The surface that the binder covered was made up of β-strands, their connecting loops and some neighboring helix, and it belonged to a lipocalin-like domain-containing protein from Chryseobacterium. Nothing was measured in the laboratory: all structures and outcomes described here were computed predictions.

Target sequence: MKKLLFTVFTVLSFIGCSNHDDENTQTTSNPVTTQYFHPPTWIQGKWQKDGTSLYKFTNDDFYTIAGSIETSYKSILQQGASLGATSSVPETISETVYEFTIKSGSTNAEYKFKKINSTKIEWVNYPYASTVGAFYLTKQ

The starting design was a helical minibinder of 65 residues: MSKEVKKYAKEFEEMLKKGMPPNQAFAVLQWRMASNGASEEDVDEFAREYYKQARRKQLERILKQ

In silico complex, binder last:
Amino acid sequence: MKKLLFTVFTVLSFIGCSNHDDENTQTTSNPVTTQYFHPPTWIQGKWQKDGTSLYKFTNDDFYTIAGSIETSYKSILQQGASLGATSSVPETISETVYEFTIKSGSTNAEYKFKKINSTKIEWVNYPYASTVGAFYLTKQ
Amino acid sequence: MSKEVKKYAKEFEEMLKKGMPPNQAFAVLQWRMASNGASEEDVDEFAREYYKQARRKQLERILKQ
């Protein structure tokens, strides 16, 4: 990104103190800390197929697992936001379905999972489900 | 890089060309690789080389968009 040699102006002085004896200068809202993921309790944990770990969920994060490497999407999206990128993760959450789409720029990564039982889920949109059948994961 | 890892790397790139999200493509391929008897060392080698590349490309797209 060598074309980004523009100066980042940090505006640190947007807080003008009103020195009048008014006490009504309260700002009604602080910036809301963005939490992208809200995984339901039933999907929290580490999920594997045939001894291969694939996905992990926590109460506020989604990980993809690649061998011994776990990649936090919370961290990726927060890093992007700190550099001015806009991202969102619309979610559908129920007792049996967790669906979300990671939207970042022009890319969308859709994930859909369905609860089968307390230790088994289906990766519903496994790319080859329509040709080779359902893809199940078991809890580690 | 082993011949086995190079085969999966080629398939990985084709999945990306078809628009599959990188982390989904890798999840499928690492599971297939292990299922076909690849050693843990080969799976980790594939993960380090291609997952890191895919993550880097994803960050670049985020930062450029």

Its second helix lay against the target's strands and loops, and its third ran from target Ala66 toward Ile76 and Leu83. Each variant was built from, and compared with, the best design so far, called the reference. Edited residues always belong to the binder, and the residues they contacted to the target.

The first variant was Met15→Leu + Gln30→Asp + Leu59→Phe. Met15, in the first helix, had rested on Tyr128, and Leu59, in the third, on Ile76. Gln30, in the second, had packed against Thr52 and Leu54 and hydrogen-bonded to the backbone of Ser53, Ile65 and Gly67. The predicted effect on binding was strongly negative. The variant could not be placed reliably on the target, so no contacts could be read and no single edit blamed.

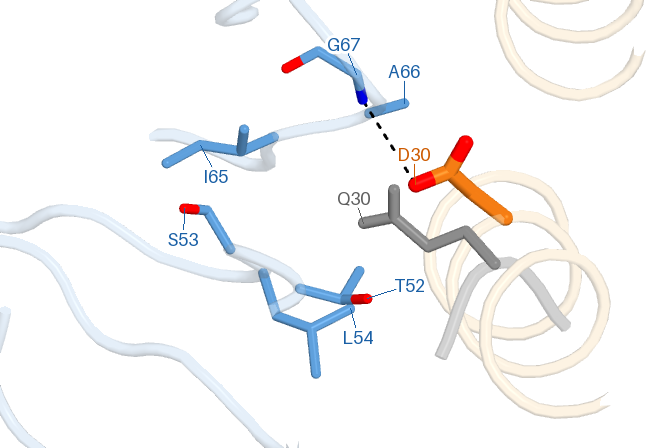
Gln30→Asp near target Thr52, Leu54, Ile65 and Gly67, with the old side chain gray, the new one orange and target residues blue. Each close-up shows one of several predicted models, with close polar atoms joined by dashes; some don't hold up in repeat predictions, and the text doesn't count them.

In Asn23→Ile + Ile62→Tyr, the original asparagine, in the second helix, had lain against Thr64 and hydrogen-bonded to Tyr73, while the isoleucine, in the third, had met Ser104. Taken together, the edits appeared to disfavor predicted binding heavily. Again the position of the binder was uncertain. Isoleucine cannot make asparagine's side-chain hydrogen bonds, and tyrosine may have been too bulky, but the two possibilities were not separated.

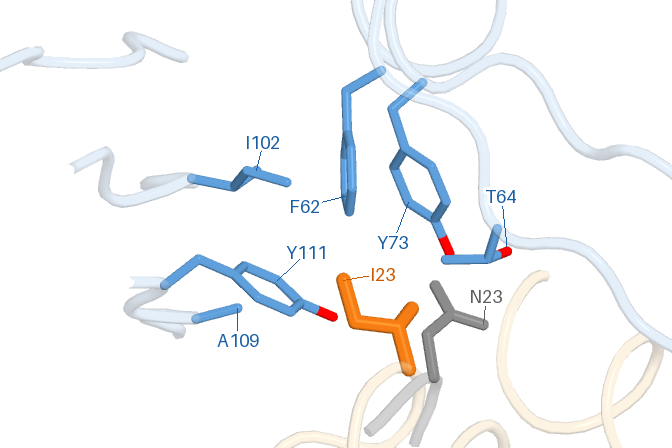
Asn23→Ile near target Thr64, Tyr73 and Tyr111.

Trp31→Tyr + Ile62→Met changed the same neighbor of Ser104, along with a second-helix tryptophan that had packed against Lys49, Thr52 and Phe135 and hydrogen-bonded to Asp50. The model suggested that the pair left affinity higher than before, and it became the reference. Tyr31 kept the bond to Asp50 and packed against that residue, Lys49 and Phe135, while Met62 stayed on Ser104. A smaller ring or a more flexible methionine may have fitted better, but the contacts did not explain the gain: some were lost, including the bond from binder Gln30 to Ser53.

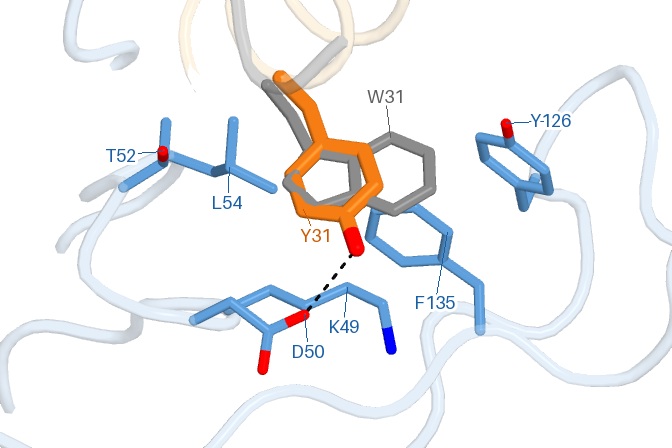
Trp31→Tyr near target Lys49, Asp50 and Phe135.

Gln24→Lys + Gln65→Asn came next. Gln24, in the second helix, had hydrogen-bonded to the backbone of Glu110 and lain against Tyr111 and Trp123; the terminal Gln65 had only brushed Gly105. The variant's predicted affinity decreased sharply. Lys24 kept the same partners and Asn65 had no lasting contact, but the binder shifted, and its Met20 left Tyr128. A longer, charged side chain at 24 may have been hard to accommodate against the aromatic rings.

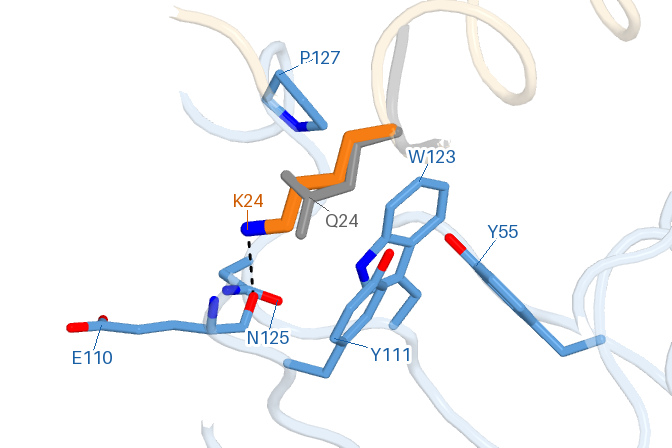
Gln24→Lys near target Glu110, Tyr111 and Trp123.

Lys52→Leu + Arg55→Leu + Gln65→Asn combined that terminal edit with two in the third helix, where Lys52 had grazed Ile69 and Arg55 had rested on Thr71. The model indicated a probable improvement, and all three edits were carried forward. Leu52 packed against Leu5 and Ile69, whereas Leu55 only skimmed Thr71 and Tyr73, and Asn65 stayed free. Replacing charges with leucines plausibly suited this largely nonpolar patch, although no edit was isolated. The tolerance of Asn65 here also cast suspicion on Lys24 in the preceding variant.

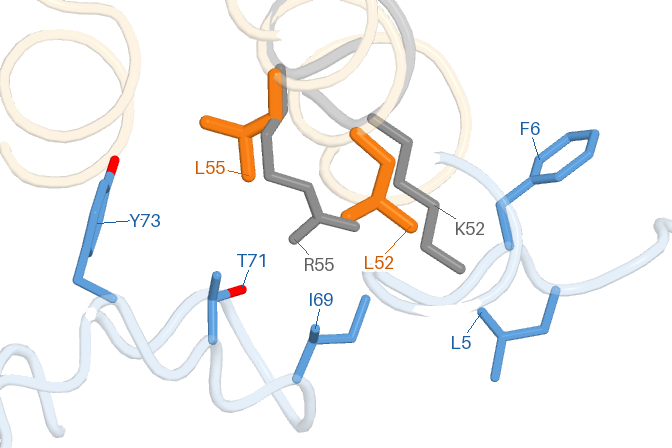
Lys52→Leu + Arg55→Leu near target Leu5, Ile69 and Thr71, with the old binder laid onto the new pose.

Glu40→Phe + Ala47→Val altered the early part of the third helix, where Glu40 had brushed Ser68 and Ala47 had sat against Ala66. This binder was predicted to be comparable to the reference and was not kept. Phe40 lay on Gly67 and Ser68, and Val47 reached Ile69 as well as Ala66. The added packing may have been offset by the loss of hydrogen bonds from binder Asn23 to Tyr111 and from binder Tyr51 to Thr64.

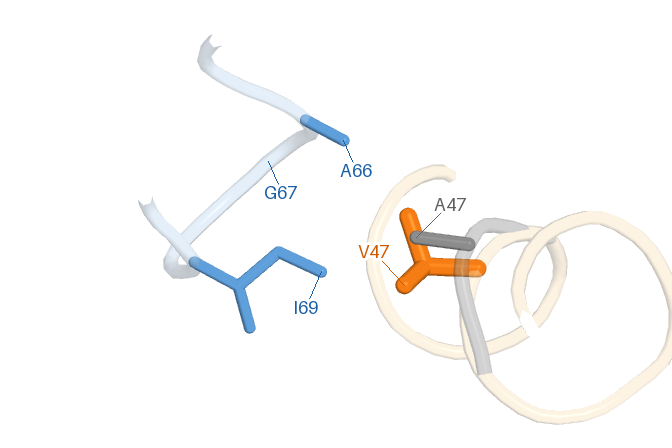
Ala47→Val near target Ala66, Gly67 and Ile69.

Ala47→Lys + Glu49→Asp replaced the same alanine beside Ala66, together with a nearby glutamate that had no stable partner. The computed effect on binding was markedly negative. Lys47 packed against Ala66 and hydrogen-bonded to its backbone, and Asp49 remained out of contact, but binder Asp44 lost its bond to the backbone of Ser68. The long lysine may have crowded this loop, though aspartate, a poorer helix former than glutamate, could also have contributed.

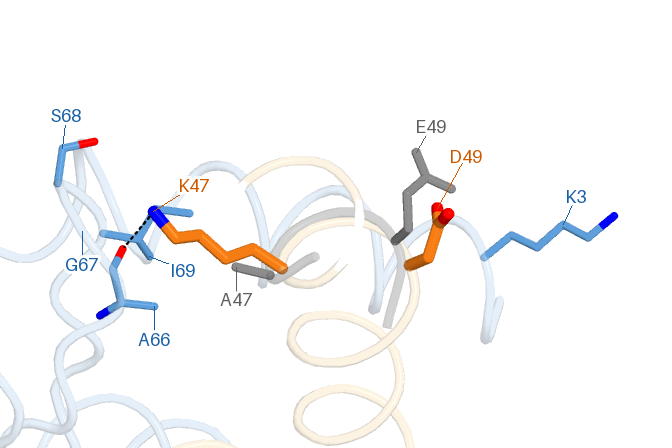
Ala47→Lys + Glu49→Asp near target Ala66, Ser68 and Ile69.

Leu59→Phe was then tried singly; in the current reference, Leu59 had no consistent contact with the target. Taken on its own, the edit appeared to favor predicted binding, and it was adopted. The ring settled among Phe9, Ile76, Gln79, Gly80 and Leu83, and binder Leu55 now packed against Phe9 too. Phenylalanine apparently filled a mostly hydrophobic recess between target helices that leucine had left open.

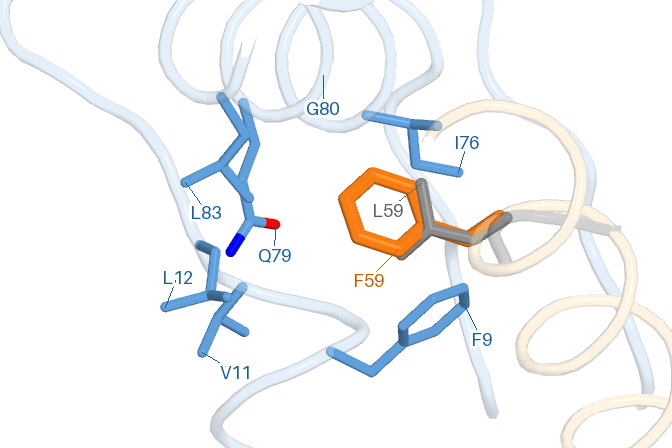
Leu59→Phe near target Phe9, Ile76, Gln79, Gly80 and Leu83.

Arg56→Ala shortened a third-helix side chain that had lightly touched Leu5 and Phe9. The model suggested that this left affinity about where it was, and the reference stood. Ala56 grazed Leu5 and Val8, and binder Leu55 came away from Phe9. The arginine was presumably too peripheral to contribute much.

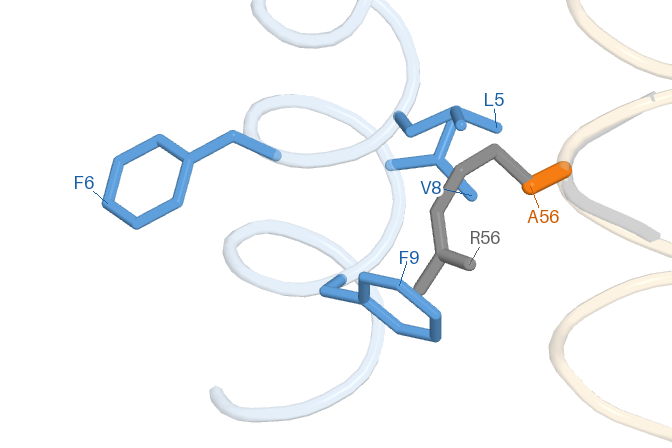
Arg56→Ala near target Leu5, Val8 and Phe9.

Lys64→Ser concerned a residue at the end of the third helix with no lasting target contact. Predicted affinity was essentially maintained, and the edit was not retained. Serine found no partner either, as would be expected of a position outside the interface.

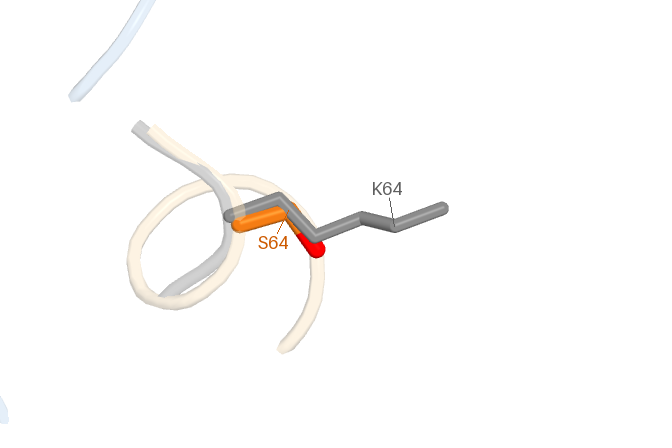
Lys64→Ser, with no target residue close enough to be drawn.

In Gln30→Asp + Gln58→Glu, Gln30 had packed against Thr52 and Leu54 and bonded to the backbone of Ile65 and Gly67, while Gln58, in the third helix, had skimmed Tyr73 and Thr107. The prediction was a probable impairment, and a large one. Glu58 packed against Thr107, but Asp30 lost the hydrogen bonds and only brushed its surroundings. Aspartate is shorter than glutamine and has no side-chain hydrogen to donate, so it was probably unable to satisfy the target backbone.

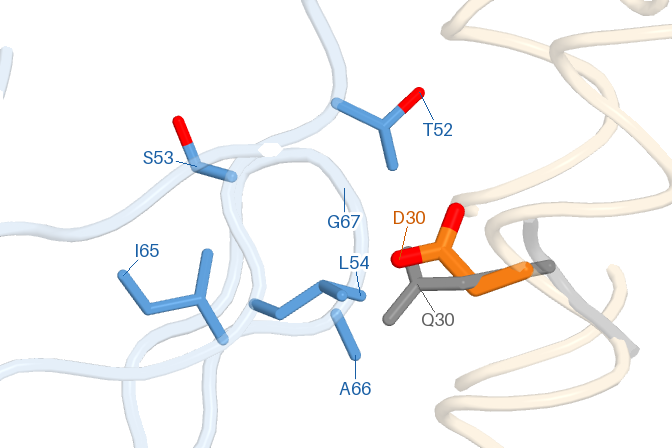
Gln30→Asp near target Thr52, Leu54, Ile65 and Gly67.

Arg56→Ala + Lys64→Ser removed both the arginine bordering Leu5 and Phe9 and the unpartnered lysine. The resulting binder was modelled as comparable to the reference, which remained unchanged. Ala56 grazed Leu12, Ser64 stayed free, and binder Leu55 again left Phe9. Even together, these positive charges seemed dispensable.

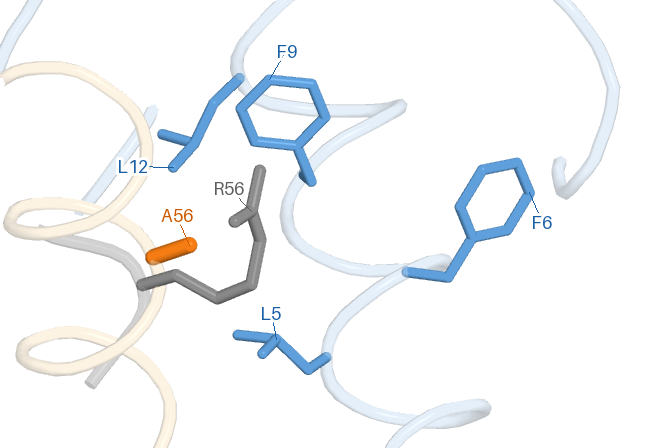
Arg56→Ala near target Leu5, Phe9 and Leu12.

Gln24→Lys + Ala34→Arg + Glu40→Leu changed the glutamine held by Glu110, Tyr111 and Trp123, a second-helix alanine just touching Thr52, and the glutamate at the edge of Ser68. The predicted effect on binding was negative. Arg34 brushed Gly51 and Thr52, and Leu40 lay on Gly67. Lys24 kept Glu110 and Tyr111 but lost Trp123, and binder Asn23 lost its bond to Tyr111. Lysine again seemed to disturb the aromatic patch, though its share of the decline was uncertain.

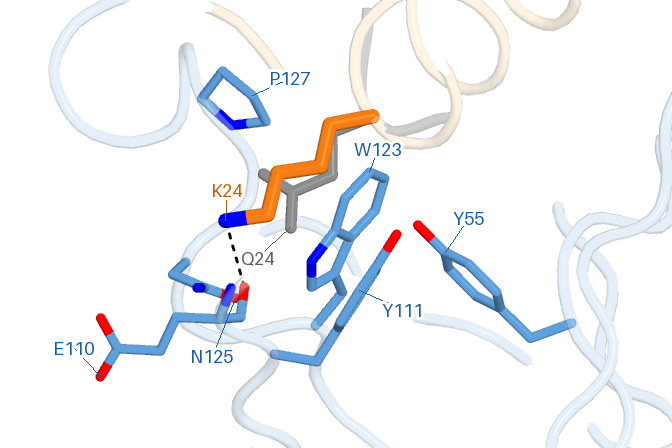
Gln24→Lys near target Glu110, Tyr111 and Trp123.

Met15→Leu + Arg32→Glu replaced the methionine resting on Tyr128 and a second-helix arginine with no regular partner. Taken together, the edits appeared neutral for predicted binding and were set aside. Both new side chains only grazed Tyr128, suggesting that close packing by residue 15 mattered little. With Leu15 tolerated and Phe59 favored, Asp30 became the likeliest cause of the first variant's poor showing.

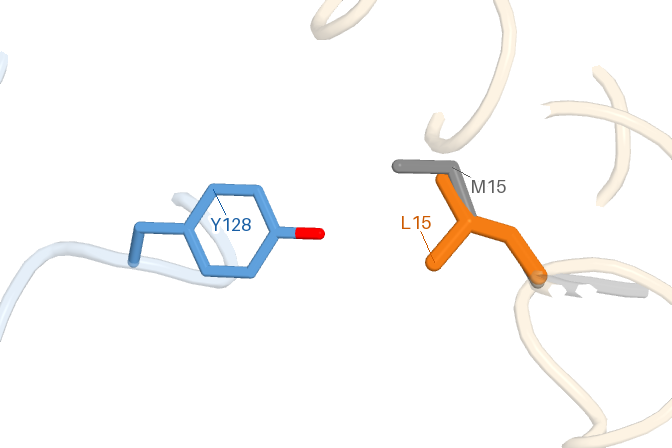
Met15→Leu near target Tyr128.

Gln58→Glu was tested alone, at the glutamine that skimmed Tyr73 and Thr107. The model suggested that affinity stayed about where it was, so the reference was kept. Glu58 made only slight contact with Thr107. This marginal position evidently accepted a charge, which pointed to Asp30 as the source of the large loss when the two were paired.

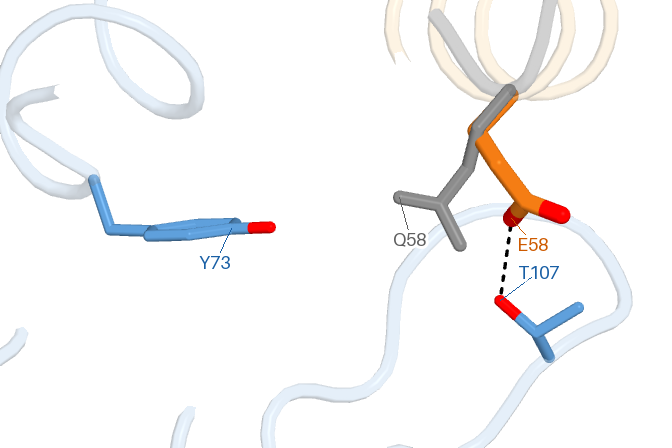
Gln58→Glu near target Tyr73 and Thr107.

Phe59→Trp enlarged the ring that sat among Phe9, Ile76, Gln79, Gly80 and Leu83. The variant's computed affinity decreased. Tryptophan packed only against Leu83, probably because its double ring was too large for the recess.

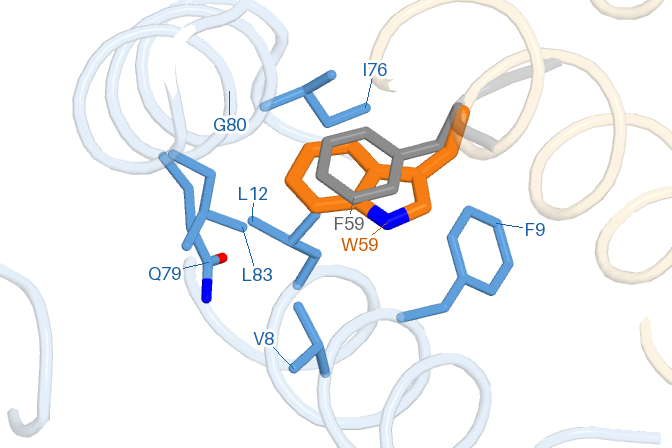
Phe59→Trp near target Phe9, Ile76 and Leu83.

Phe59→Ile put a branched aliphatic side chain in place of the same ring between Phe9, Ile76 and Leu83. The model indicated a probable impairment. Ile59 merely brushed Ile76, and binder Asn23 lost its bond to Tyr111. Like leucine, isoleucine seemed to lack the reach to fill the site, so hydrophobicity alone was not sufficient.

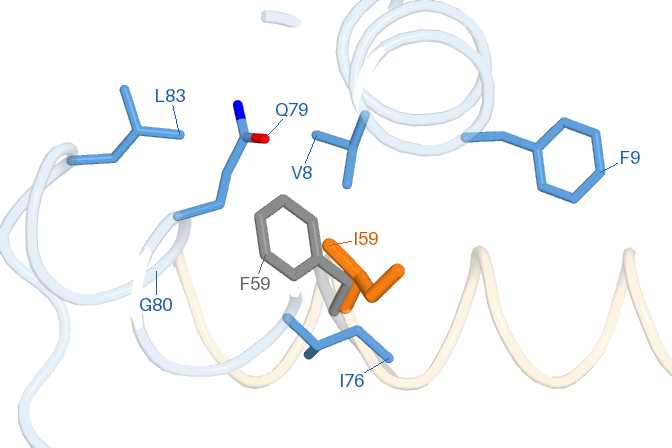
Phe59→Ile near target Phe9, Ile76 and Leu83.

Ala47→Gly removed a methyl group that, in this reference, lightly touched Ala66 and Ile69. The binder was predicted to be weaker than the reference. Gly47 made no stable contact, and binder Leu55 lost Phe9. Beyond the small loss of packing, glycine may have loosened the third helix.

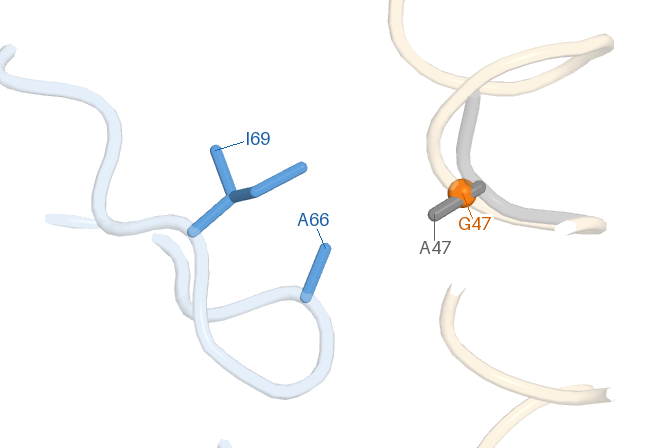
Ala47→Gly near target Ala66 and Ile69.

Gln24→Lys + Gln30→Asp + Arg56→Ala changed the glutamines bonded to the backbone of Glu110 and of Ile65 and Gly67, plus the arginine beside Leu5 and Phe9. The expected effect on binding was strongly negative. Lys24 kept its partners and Ala56 grazed Val8, but Asp30 packed only against Leu54 and lost its hydrogen bonds. Binder Asn23, Tyr51 and Leu52 also lost packing. Since Arg56→Ala had been neutral alone, the glutamine edits were the probable cause.

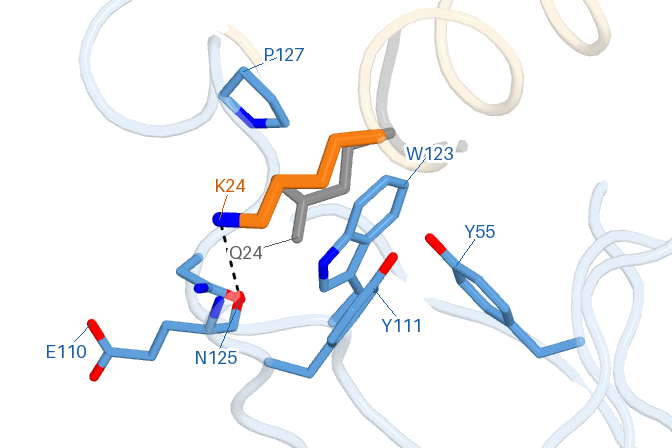
Gln24→Lys near target Glu110, Tyr111 and Trp123.

The best design overall carried Trp31→Tyr + Lys52→Leu + Arg55→Leu + Leu59→Phe + Ile62→Met + Gln65→Asn. It was predicted to bind far better than the starting design, with a confidently modelled interface.

Final sequence: MSKEVKKYAKEFEEMLKKGMPPNQAFAVLQYRMASNGASEEDVDEFAREYYLQALRKQFERMLKN

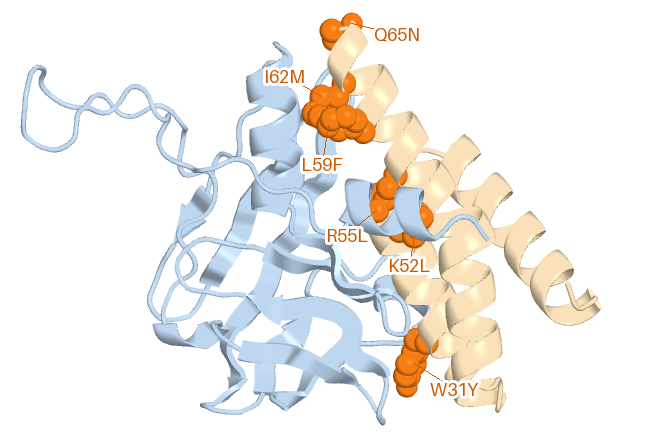
The final complex, with the target pale blue, the binder pale orange and the side chains that differ from the start shown as orange spheres.

The predictions favored a binder with neutral polar side chains along its second helix: Gln30 bonded to the target backbone at Ile65 and Gly67, Gln24 to that of Glu110, and Asn23 to Tyr111. Every variant with Asp30, Lys24 or Ile23 fared worse, although each carried other edits. Beside these, Tyr31 offered both a ring for target Phe135 and a hydroxyl for Asp50.

On the third helix, the predictions favored hydrophobic side chains of matched size. The clearest case was position 59, where phenylalanine outperformed leucine, isoleucine and tryptophan between target Phe9, Ile76 and Leu83. Leucines at 52 and 55 and methionine at 62 were favored as parts of combined edits, and binder Asp44 and Tyr51 supplied hydrogen bonds to target Ser68 and Thr64. Positions 56, 58 and 64 tolerated the substitutions tried. Position 47, facing target Ala66, was best kept small and nonpolar, avoiding glycine and probably lysine.